# Shaping a nanobody against the AIM2 HIN-200 domain

The target is the HIN-200 domain of mouse interferon-inducible protein AIM2, a sensor of cytosolic double-stranded DNA.

Target sequence: MVAEQEAIREDLQKDPLVVTVLKAINPFECETQEGRQEIFHATVATETDFFFVKVLNAQFKDKFIPKRTIKISNYLWHSNFMEVTSSSVVVDVESNHEVPNNVVKRARETPRISKLKIQPCGTIVNGLFKVQKITEEKDRVLYGIHDKTGTMEVLVLGNPSKTKCEEGDKIRLTFFEVSKNGVKIQLKSGPCSFFKVI

Starting nanobody: QVQLVESGGGMVQPGGSLRLSCAASGFNFLMYQMSWVRRAPGKGPEWVSVISGISGYTSYADSVEGRFTISRDNAKNTLYLQMNSLKPEDTALYYCARDSRYSPGDGEYWGQGTQVTVSS

Structure prediction before any mutation:
Amino acid sequence: MVAEQEAIREDLQKDPLVVTVLKAINPFECETQEGRQEIFHATVATETDFFFVKVLNAQFKDKFIPKRTIKISNYLWHSNFMEVTSSSVVVDVESNHEVPNNVVKRARETPRISKLKIQPCGTIVNGLFKVQKITEEKDRVLYGIHDKTGTMEVLVLGNPSKTKCEEGDKIRLTFFEVSKNGVKIQLKSGPCSFFKVI
Amino acid sequence: QVQLVESGGGMVQPGGSLRLSCAASGFNFLMYQMSWVRRAPGKGPEWVSVISGISGYTSYADSVEGRFTISRDNAKNTLYLQMNSLKPEDTALYYCARDSRYSPGDGEYWGQGTQVTVSS
């Protein structure tokens, strides 16, 4: 009956944050609390830290251009990511904020599987993972991923007949969630997760 | 400037309890995952427990699960570790850490630590 932790609280952050955009994917359609809409995912950074961002207004895409510095206010903070909504304010700023190479490198790193297994449930995960096994089921696909530190399953809910992934391929995940299934820790797709075979 | 200050350590007999605290300042506390990490004599750092920012989801090392409880009070910018049923192998210097994202115990900022000693 109960397979997951309870819903995660969010908190409105009114103080502005000045960030440089590192990456933004093309908008895609997903089901949100406000209904079906186009959203996108981005990565932004300050001089010392980085943030994964879910942007619930595709019209902001022209603000989220790599290397541009923007100021964001009235955003929601969740467990480990930022949510920019239609109520958020996003403006260009004139300053060129350089992001130190070590911050850029950390933002682009794929977390090691051993570290993922000790994260709290509900942690959002982005990364590029190697696939060693694919198990198709009636309403889901399980991808066995691996690295030097171990193996883990990625659960993608939905019809598997549209998946074109083979063993040895890489999969890029954004906004997948750490989830517990019995004694196993795995990554699980949600309604606004993005999945791409590389 | 990020500051983390641990307190609450001390000497206790096996089976006893202690509660550690960590006062945090200089950053938006609720936006950061926080960990307890310990260093036993002659050993490297060992991750103990982690708690997410707003949601309060937790994870524990196998060696402490069921005995230790991590918690936080975001209004007071304070992290806690309740340690029950203490064993001699829990003897260590305990650190509060602000984690890098996705790297429990690999935090960029650490406190000075508070000593816990469990002995007869």

The site on AIM2 combines an aromatic patch (Phe50, Phe51, Phe52, Trp77), a stretch from Pro111 to Asn126, and charged residues including Asp49, Arg106 and Lys115. Numbering is sequential along each chain, with no antibody scheme. All structures and effects on binding are a model's presumably reasonable guesses, not measurements. Each candidate is compared with the baseline, the best design so far.

## 1. R101L/Y102T

Q: What happens when R101L/Y102T shrinks neighbouring CDR3 side chains?

A: The pair is predicted to be damaging. Binder Arg101 forms a salt bridge with target Asp49 and rests on the aromatic patch, whereas leucine lies against target Pro111 and Gln119 in a shifted pose. Threonine keeps only the tyrosine's contact with target Pro111, losing its hydrogen bonds. Either mutation could be responsible.

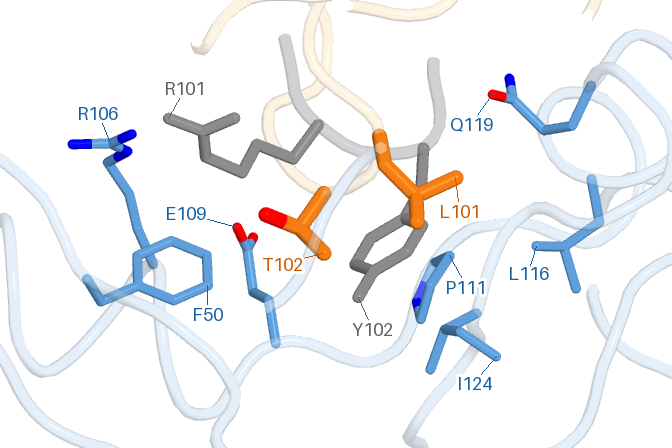
R101L/Y102T near target Phe50, Pro111 and Gln119, with the old binder overlaid on the new pose, old side chains gray, new ones orange and target residues blue. Only one of the repeated predictions is pictured each time, with dashes for its possible hydrogen bonds; some don't hold up in repeat predictions, and the text doesn't count them.

## 2. Y57R

Q: How does Y57R, trading a CDR2 ring for a positive charge, fare?

A: It is predicted to be advantageous and enters the baseline. The tyrosine lies against target Cys121 and Gly122, while arginine only grazes target Gln5, Pro120 and Cys121. These contacts do not explain the gain.

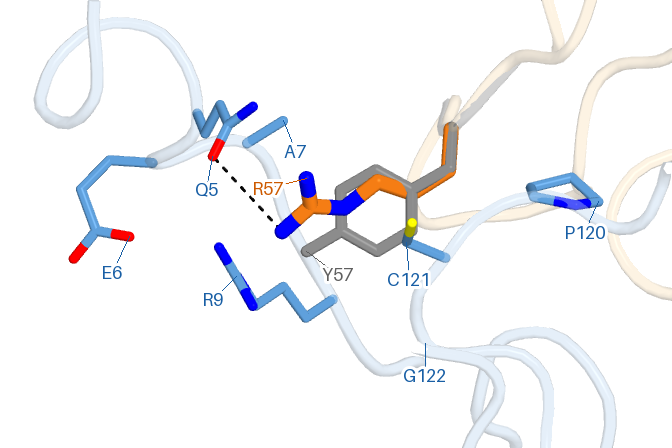
Y57R beside target Gln5, Pro120, Cys121 and Gly122.

## 3. I54F/R101L

Q: What if the CDR3 leucine accompanies a CDR2 phenylalanine, in I54F/R101L?

A: This is predicted to be tolerated, with little net change, so the baseline stays. Binder Phe54 keeps the isoleucine's contacts with target Asp11 and Trp77. The pose shifts, and binder Leu101 settles among target Pro111, Lys115, Leu116 and Gln119. That packing may offset the lost salt bridge to target Asp49.

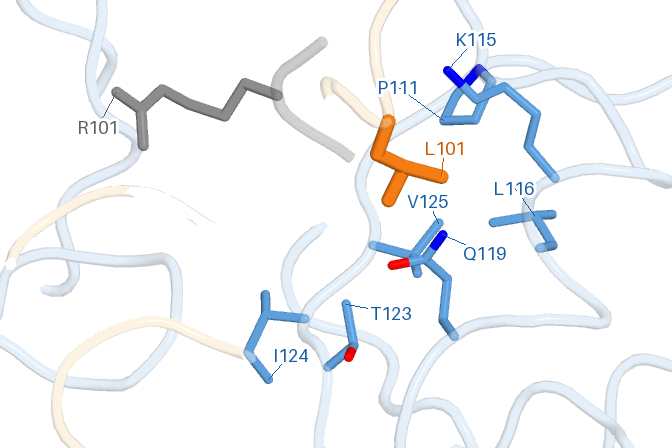
R101L among target Pro111, Lys115, Leu116 and Gln119, with the old binder overlaid on the new pose.

## 4. R101V/Y102D

Q: How do valine and an acid, R101V/Y102D, suit CDR3?

A: The prediction is a damaging change. As the pose shifts, valine meets target Pro111, Gln119 and Thr123 instead of Asp49. Aspartate loses the tyrosine's hydrogen bonds and sits against target Phe50 and Phe52, probably poor surroundings for a negative charge.

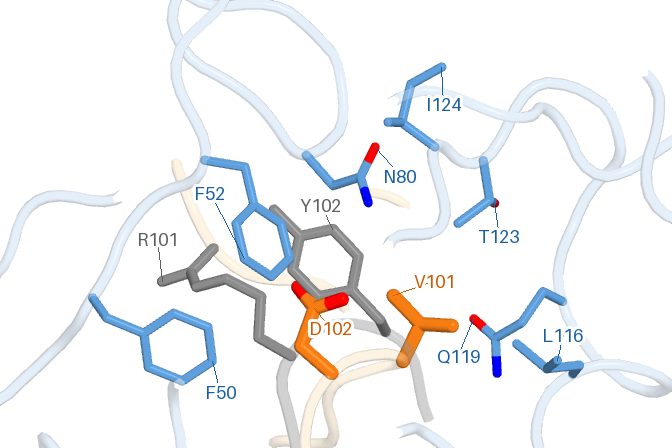
R101V/Y102D near target Phe50, Phe52 and Gln119, with the old binder overlaid on the new pose.

## 5. R101K/Y102M

Q: R101K/Y102M keeps a positive charge beside a sizeable hydrophobic residue. What follows?

A: These mutations are predicted to be damaging. Lysine preserves the salt bridge to target Asp49 but loses the hydrogen bond to the Phe50 backbone. Methionine leaves target Phe50 and Phe52 for the area around Pro111 and Val125. Charge and hydrophobicity alone seem insufficient.

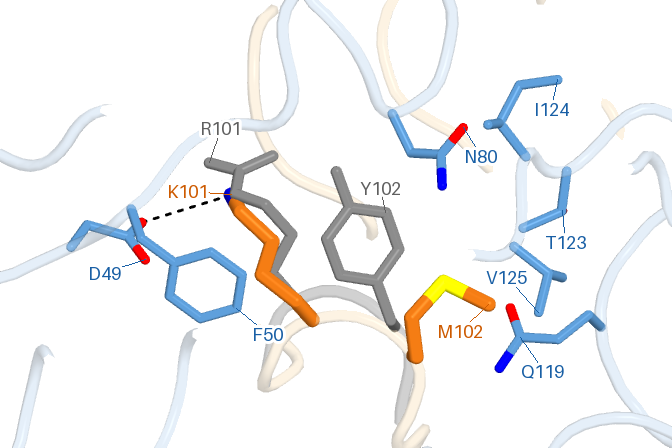
R101K/Y102M with target Asp49, Phe50, Gln119 and Val125.

## 6. T58V/R101H

Q: What comes of T58V/R101H, spanning CDR2 and CDR3?

A: A slightly damaging effect is predicted. Histidine hydrogen-bonds to target Asp49 and the Phe50 backbone, but lacks arginine's salt bridge and its reach to target Phe51 and Trp77, which may explain the dip. Binder position 58 merely brushes target Pro120 either way.

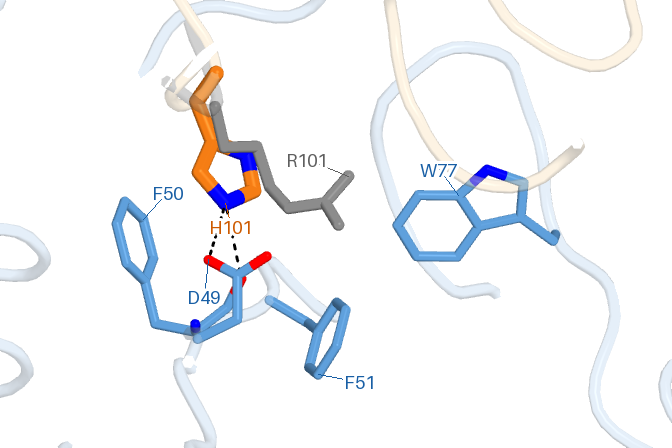
R101H facing target Asp49, Phe50, Phe51 and Trp77.

## 7. M31V/I54Y

Q: What does M31V/I54Y do, shortening a CDR1 side chain and enlarging one in CDR2?

A: It is predicted to be damaging. Valine stays on target Trp77, adding a backbone hydrogen bond, but loses methionine's contact with target Phe51. Tyrosine hydrogen-bonds to target Glu10 while giving up Ile8, Trp77 and His78. The new bonds may not repay the lost packing.

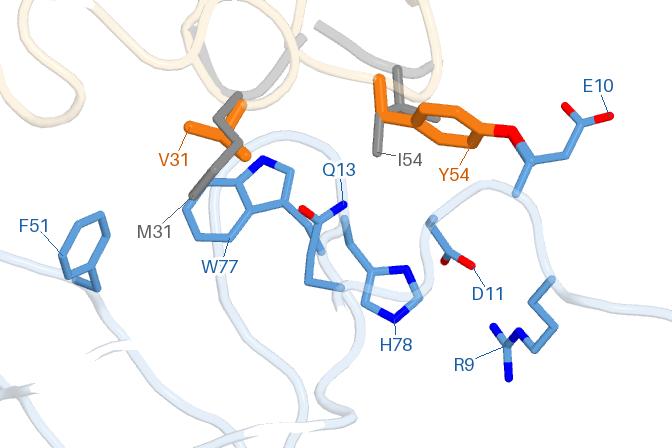
M31V/I54Y around target Glu10, Phe51, Trp77 and His78.

## 8. L30F/T58A

Q: And L30F/T58A, which adds a ring to CDR1 and trims CDR2?

A: The combination is predicted to be advantageous, and both mutations join Y57R in the baseline. Leucine hardly reaches target Gln13 and Trp77, whereas phenylalanine's broad face rests against both. Binder position 58 remains at the fringe of target Pro120. The ring is a plausible cause, though neither mutation is tested alone.

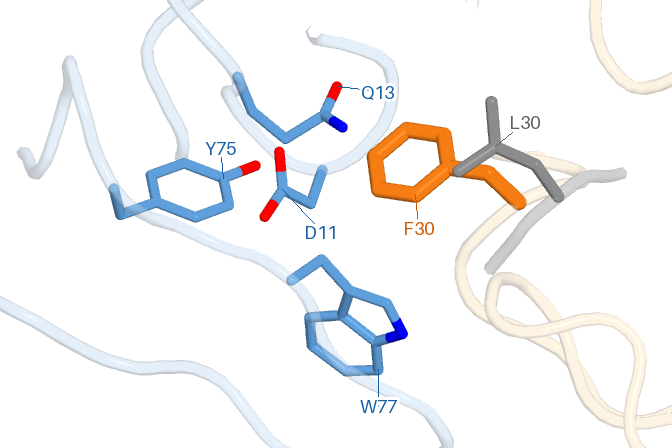
L30F next to target Gln13, Tyr75 and Trp77.

## 9. A58V/R101H

Q: How do valine and histidine behave on this baseline, as A58V/R101H?

A: They are predicted to be damaging. Histidine keeps arginine's contacts with target Phe50 but now misses Asp49 altogether, and salt bridges elsewhere to target Lys115 and Arg106 disappear. Valine, like alanine, only skims target Pro120, so lost charge pairing is the likelier explanation.

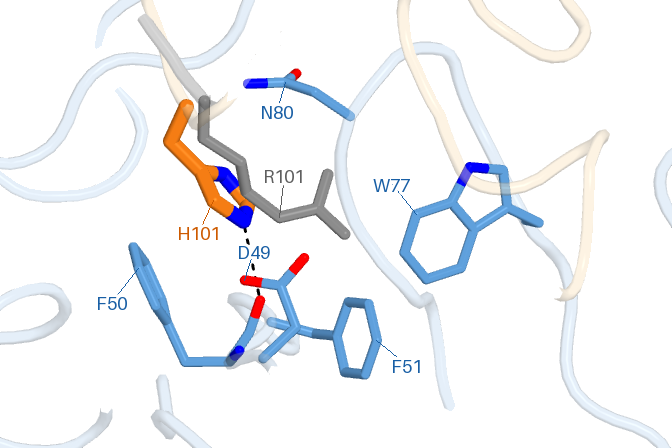
R101H near target Asp49, Phe50 and Phe51.

## 10. R101Y

Q: What does an aromatic residue do here, with R101Y alone?

A: It is predicted to be tolerated, about level with the baseline, which stays. Tyrosine lies against target Phe50, Phe52 and Glu109 through Pro111, hydrogen-bonding to the backbone of target Glu109 and Asn126. Meanwhile, binder Arg98 takes over target Asp49, suggesting that this acid's partner need not come from position 101.

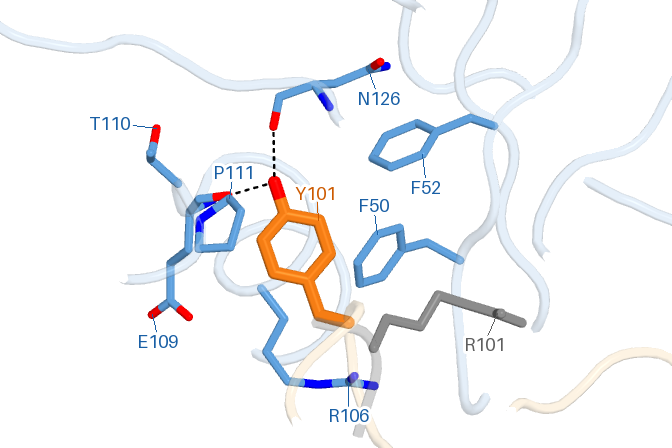
R101Y among target Phe50, Phe52, Glu109, Pro111 and Asn126.

## 11. S52L/S103L

Q: What if S52L/S103L turns serines in CDR2 and CDR3 into leucines?

A: The result is predicted to be severely damaging. Binder Leu52 keeps target Ser79 and adds Pro120, while binder Leu103 meets target Pro111, where serine had only glanced off Lys115 and Gln119. Nearby, binder Arg101 loses its packing against target Phe50, and binder Tyr102 its backbone hydrogen bond to target Gln119. The added bulk may unsettle CDR3.

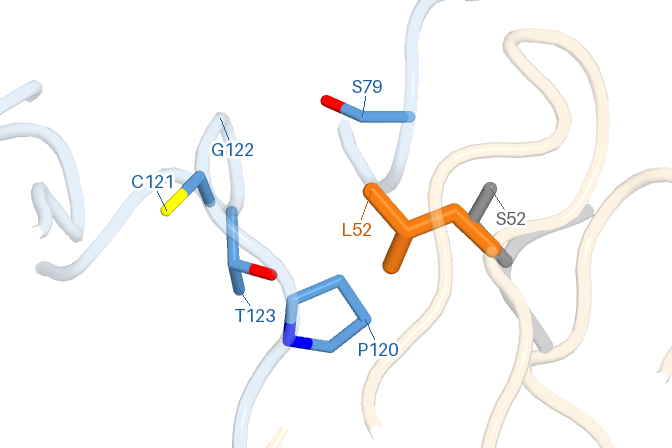
S52L beside target Ser79 and Pro120.

## 12. F30Y/S52F

Q: Where does F30Y/S52F lead, adding a hydroxyl in CDR1 and a ring in CDR2?

A: A strongly damaging effect is predicted. Binder Tyr30 gains hydrogen bonds to target Gln13 and Tyr75, and the new phenylalanine spreads beyond target Ser79 to Asn80, Pro120, Gly122 and Thr123. However, binder Ile54 leaves target Trp77, and binder Tyr102 leaves target Pro111. Crowding may displace these residues.

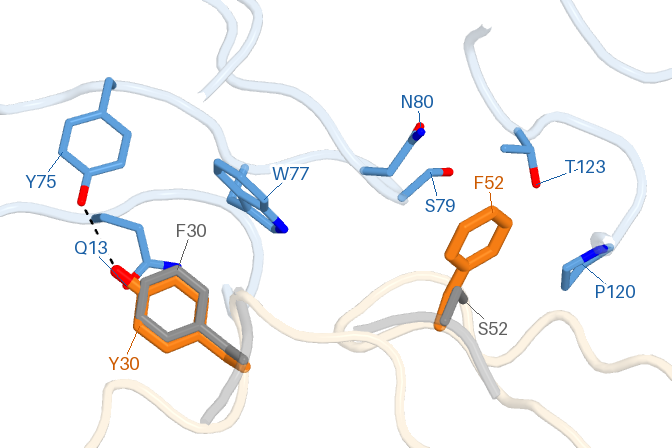
F30Y/S52F with target Gln13, Tyr75, Ser79 and Pro120.

## 13. R57Y/S103E

Q: R57Y/S103E restores the CDR2 tyrosine and puts an acid in CDR3. What results?

A: This candidate is predicted to be damaging. Glutamate gains a salt bridge with target Arg112, but CDR3 loses packing against target Phe51 and Phe52. Tyrosine, like arginine, scarcely meets target Pro120 and Cys121. Undoing Y57R may contribute, given candidate 2.

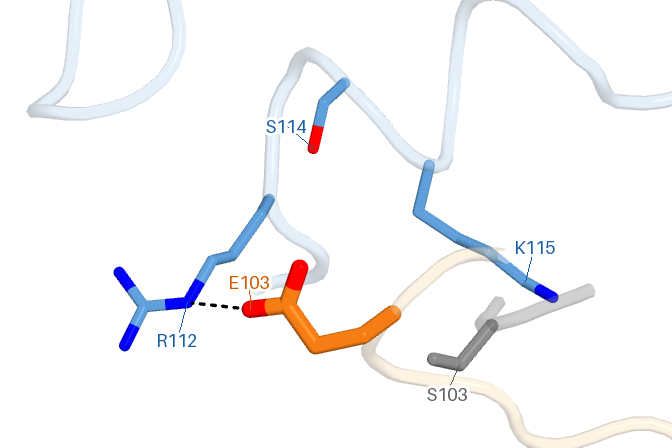
S103E near target Arg112 and Lys115, with the old binder overlaid on the new pose.

## 14. S52L/R101L

Q: What happens when S52L/R101L combines leucines previously tried in CDR2 and CDR3?

A: Together they are predicted to be advantageous, and both are kept. Binder Leu52 adds target Pro120 to serine's contact with Ser79. Binder Leu101 leaves target Asp49 and Phe50 for Pro111, Lys115, Leu116 and Gln119, whose hydrocarbon portions plausibly suit it. Binder Arg98 now pairs with target Asp49, and binder Asp99 with target Lys115. Neither leucine earns sole credit, and their different outcomes in candidates 3 and 11 suggest that the accompanying mutations matter.

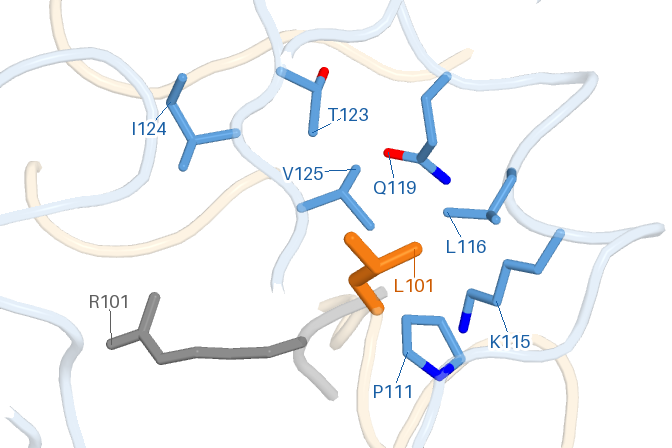
R101L against target Pro111, Lys115, Leu116 and Gln119.

## What the predictions favor

The best design is candidate 14, carrying L30F/S52L/Y57R/T58A/R101L. It is predicted to be far better than the start, with a confidently modelled interface.

Final sequence: QVQLVESGGGMVQPGGSLRLSCAASGFNFFMYQMSWVRRAPGKGPEWVSVILGISGRASYADSVEGRFTISRDNAKNTLYLQMNSLKPEDTALYYCARDSLYSPGDGEYWGQGTQVTVSS

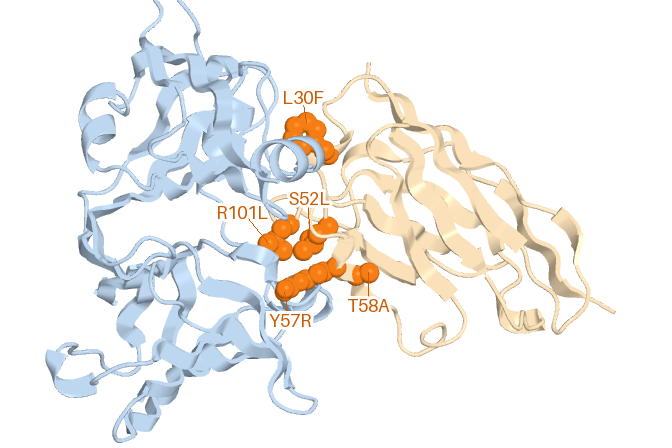
The final complex, with the target pale blue, the binder pale orange and side chains that differ from the start as orange spheres.

The predictions favor hydrophobic cover across the site. Binder Phe30, Met31 and Ile54 gather around target Trp77, while binder Trp47, Val50 and Leu52 cover target Ile118 and Pro120. In CDR3, Leu101 fits beside target Pro111 and Leu116, and Tyr102 lies against target Phe50 and Phe52.

They also favor partners for the target's charges: binder Arg98 for target Asp49, binder Asp99 for target Lys115, and binder Glu108 for target Arg106. Arginine is preferred to tyrosine at binder position 57, where it ends up hydrogen-bonded to the backbone of target Cys121.

The binder changes to avoid all come from paired mutations, so individual blame is uncertain. The predictions disfavor replacing Tyr102, combining Val58 with His101, and M31V/I54Y. They also argue for keeping position 103 small, and weigh most heavily against S52L/S103L and F30Y/S52F.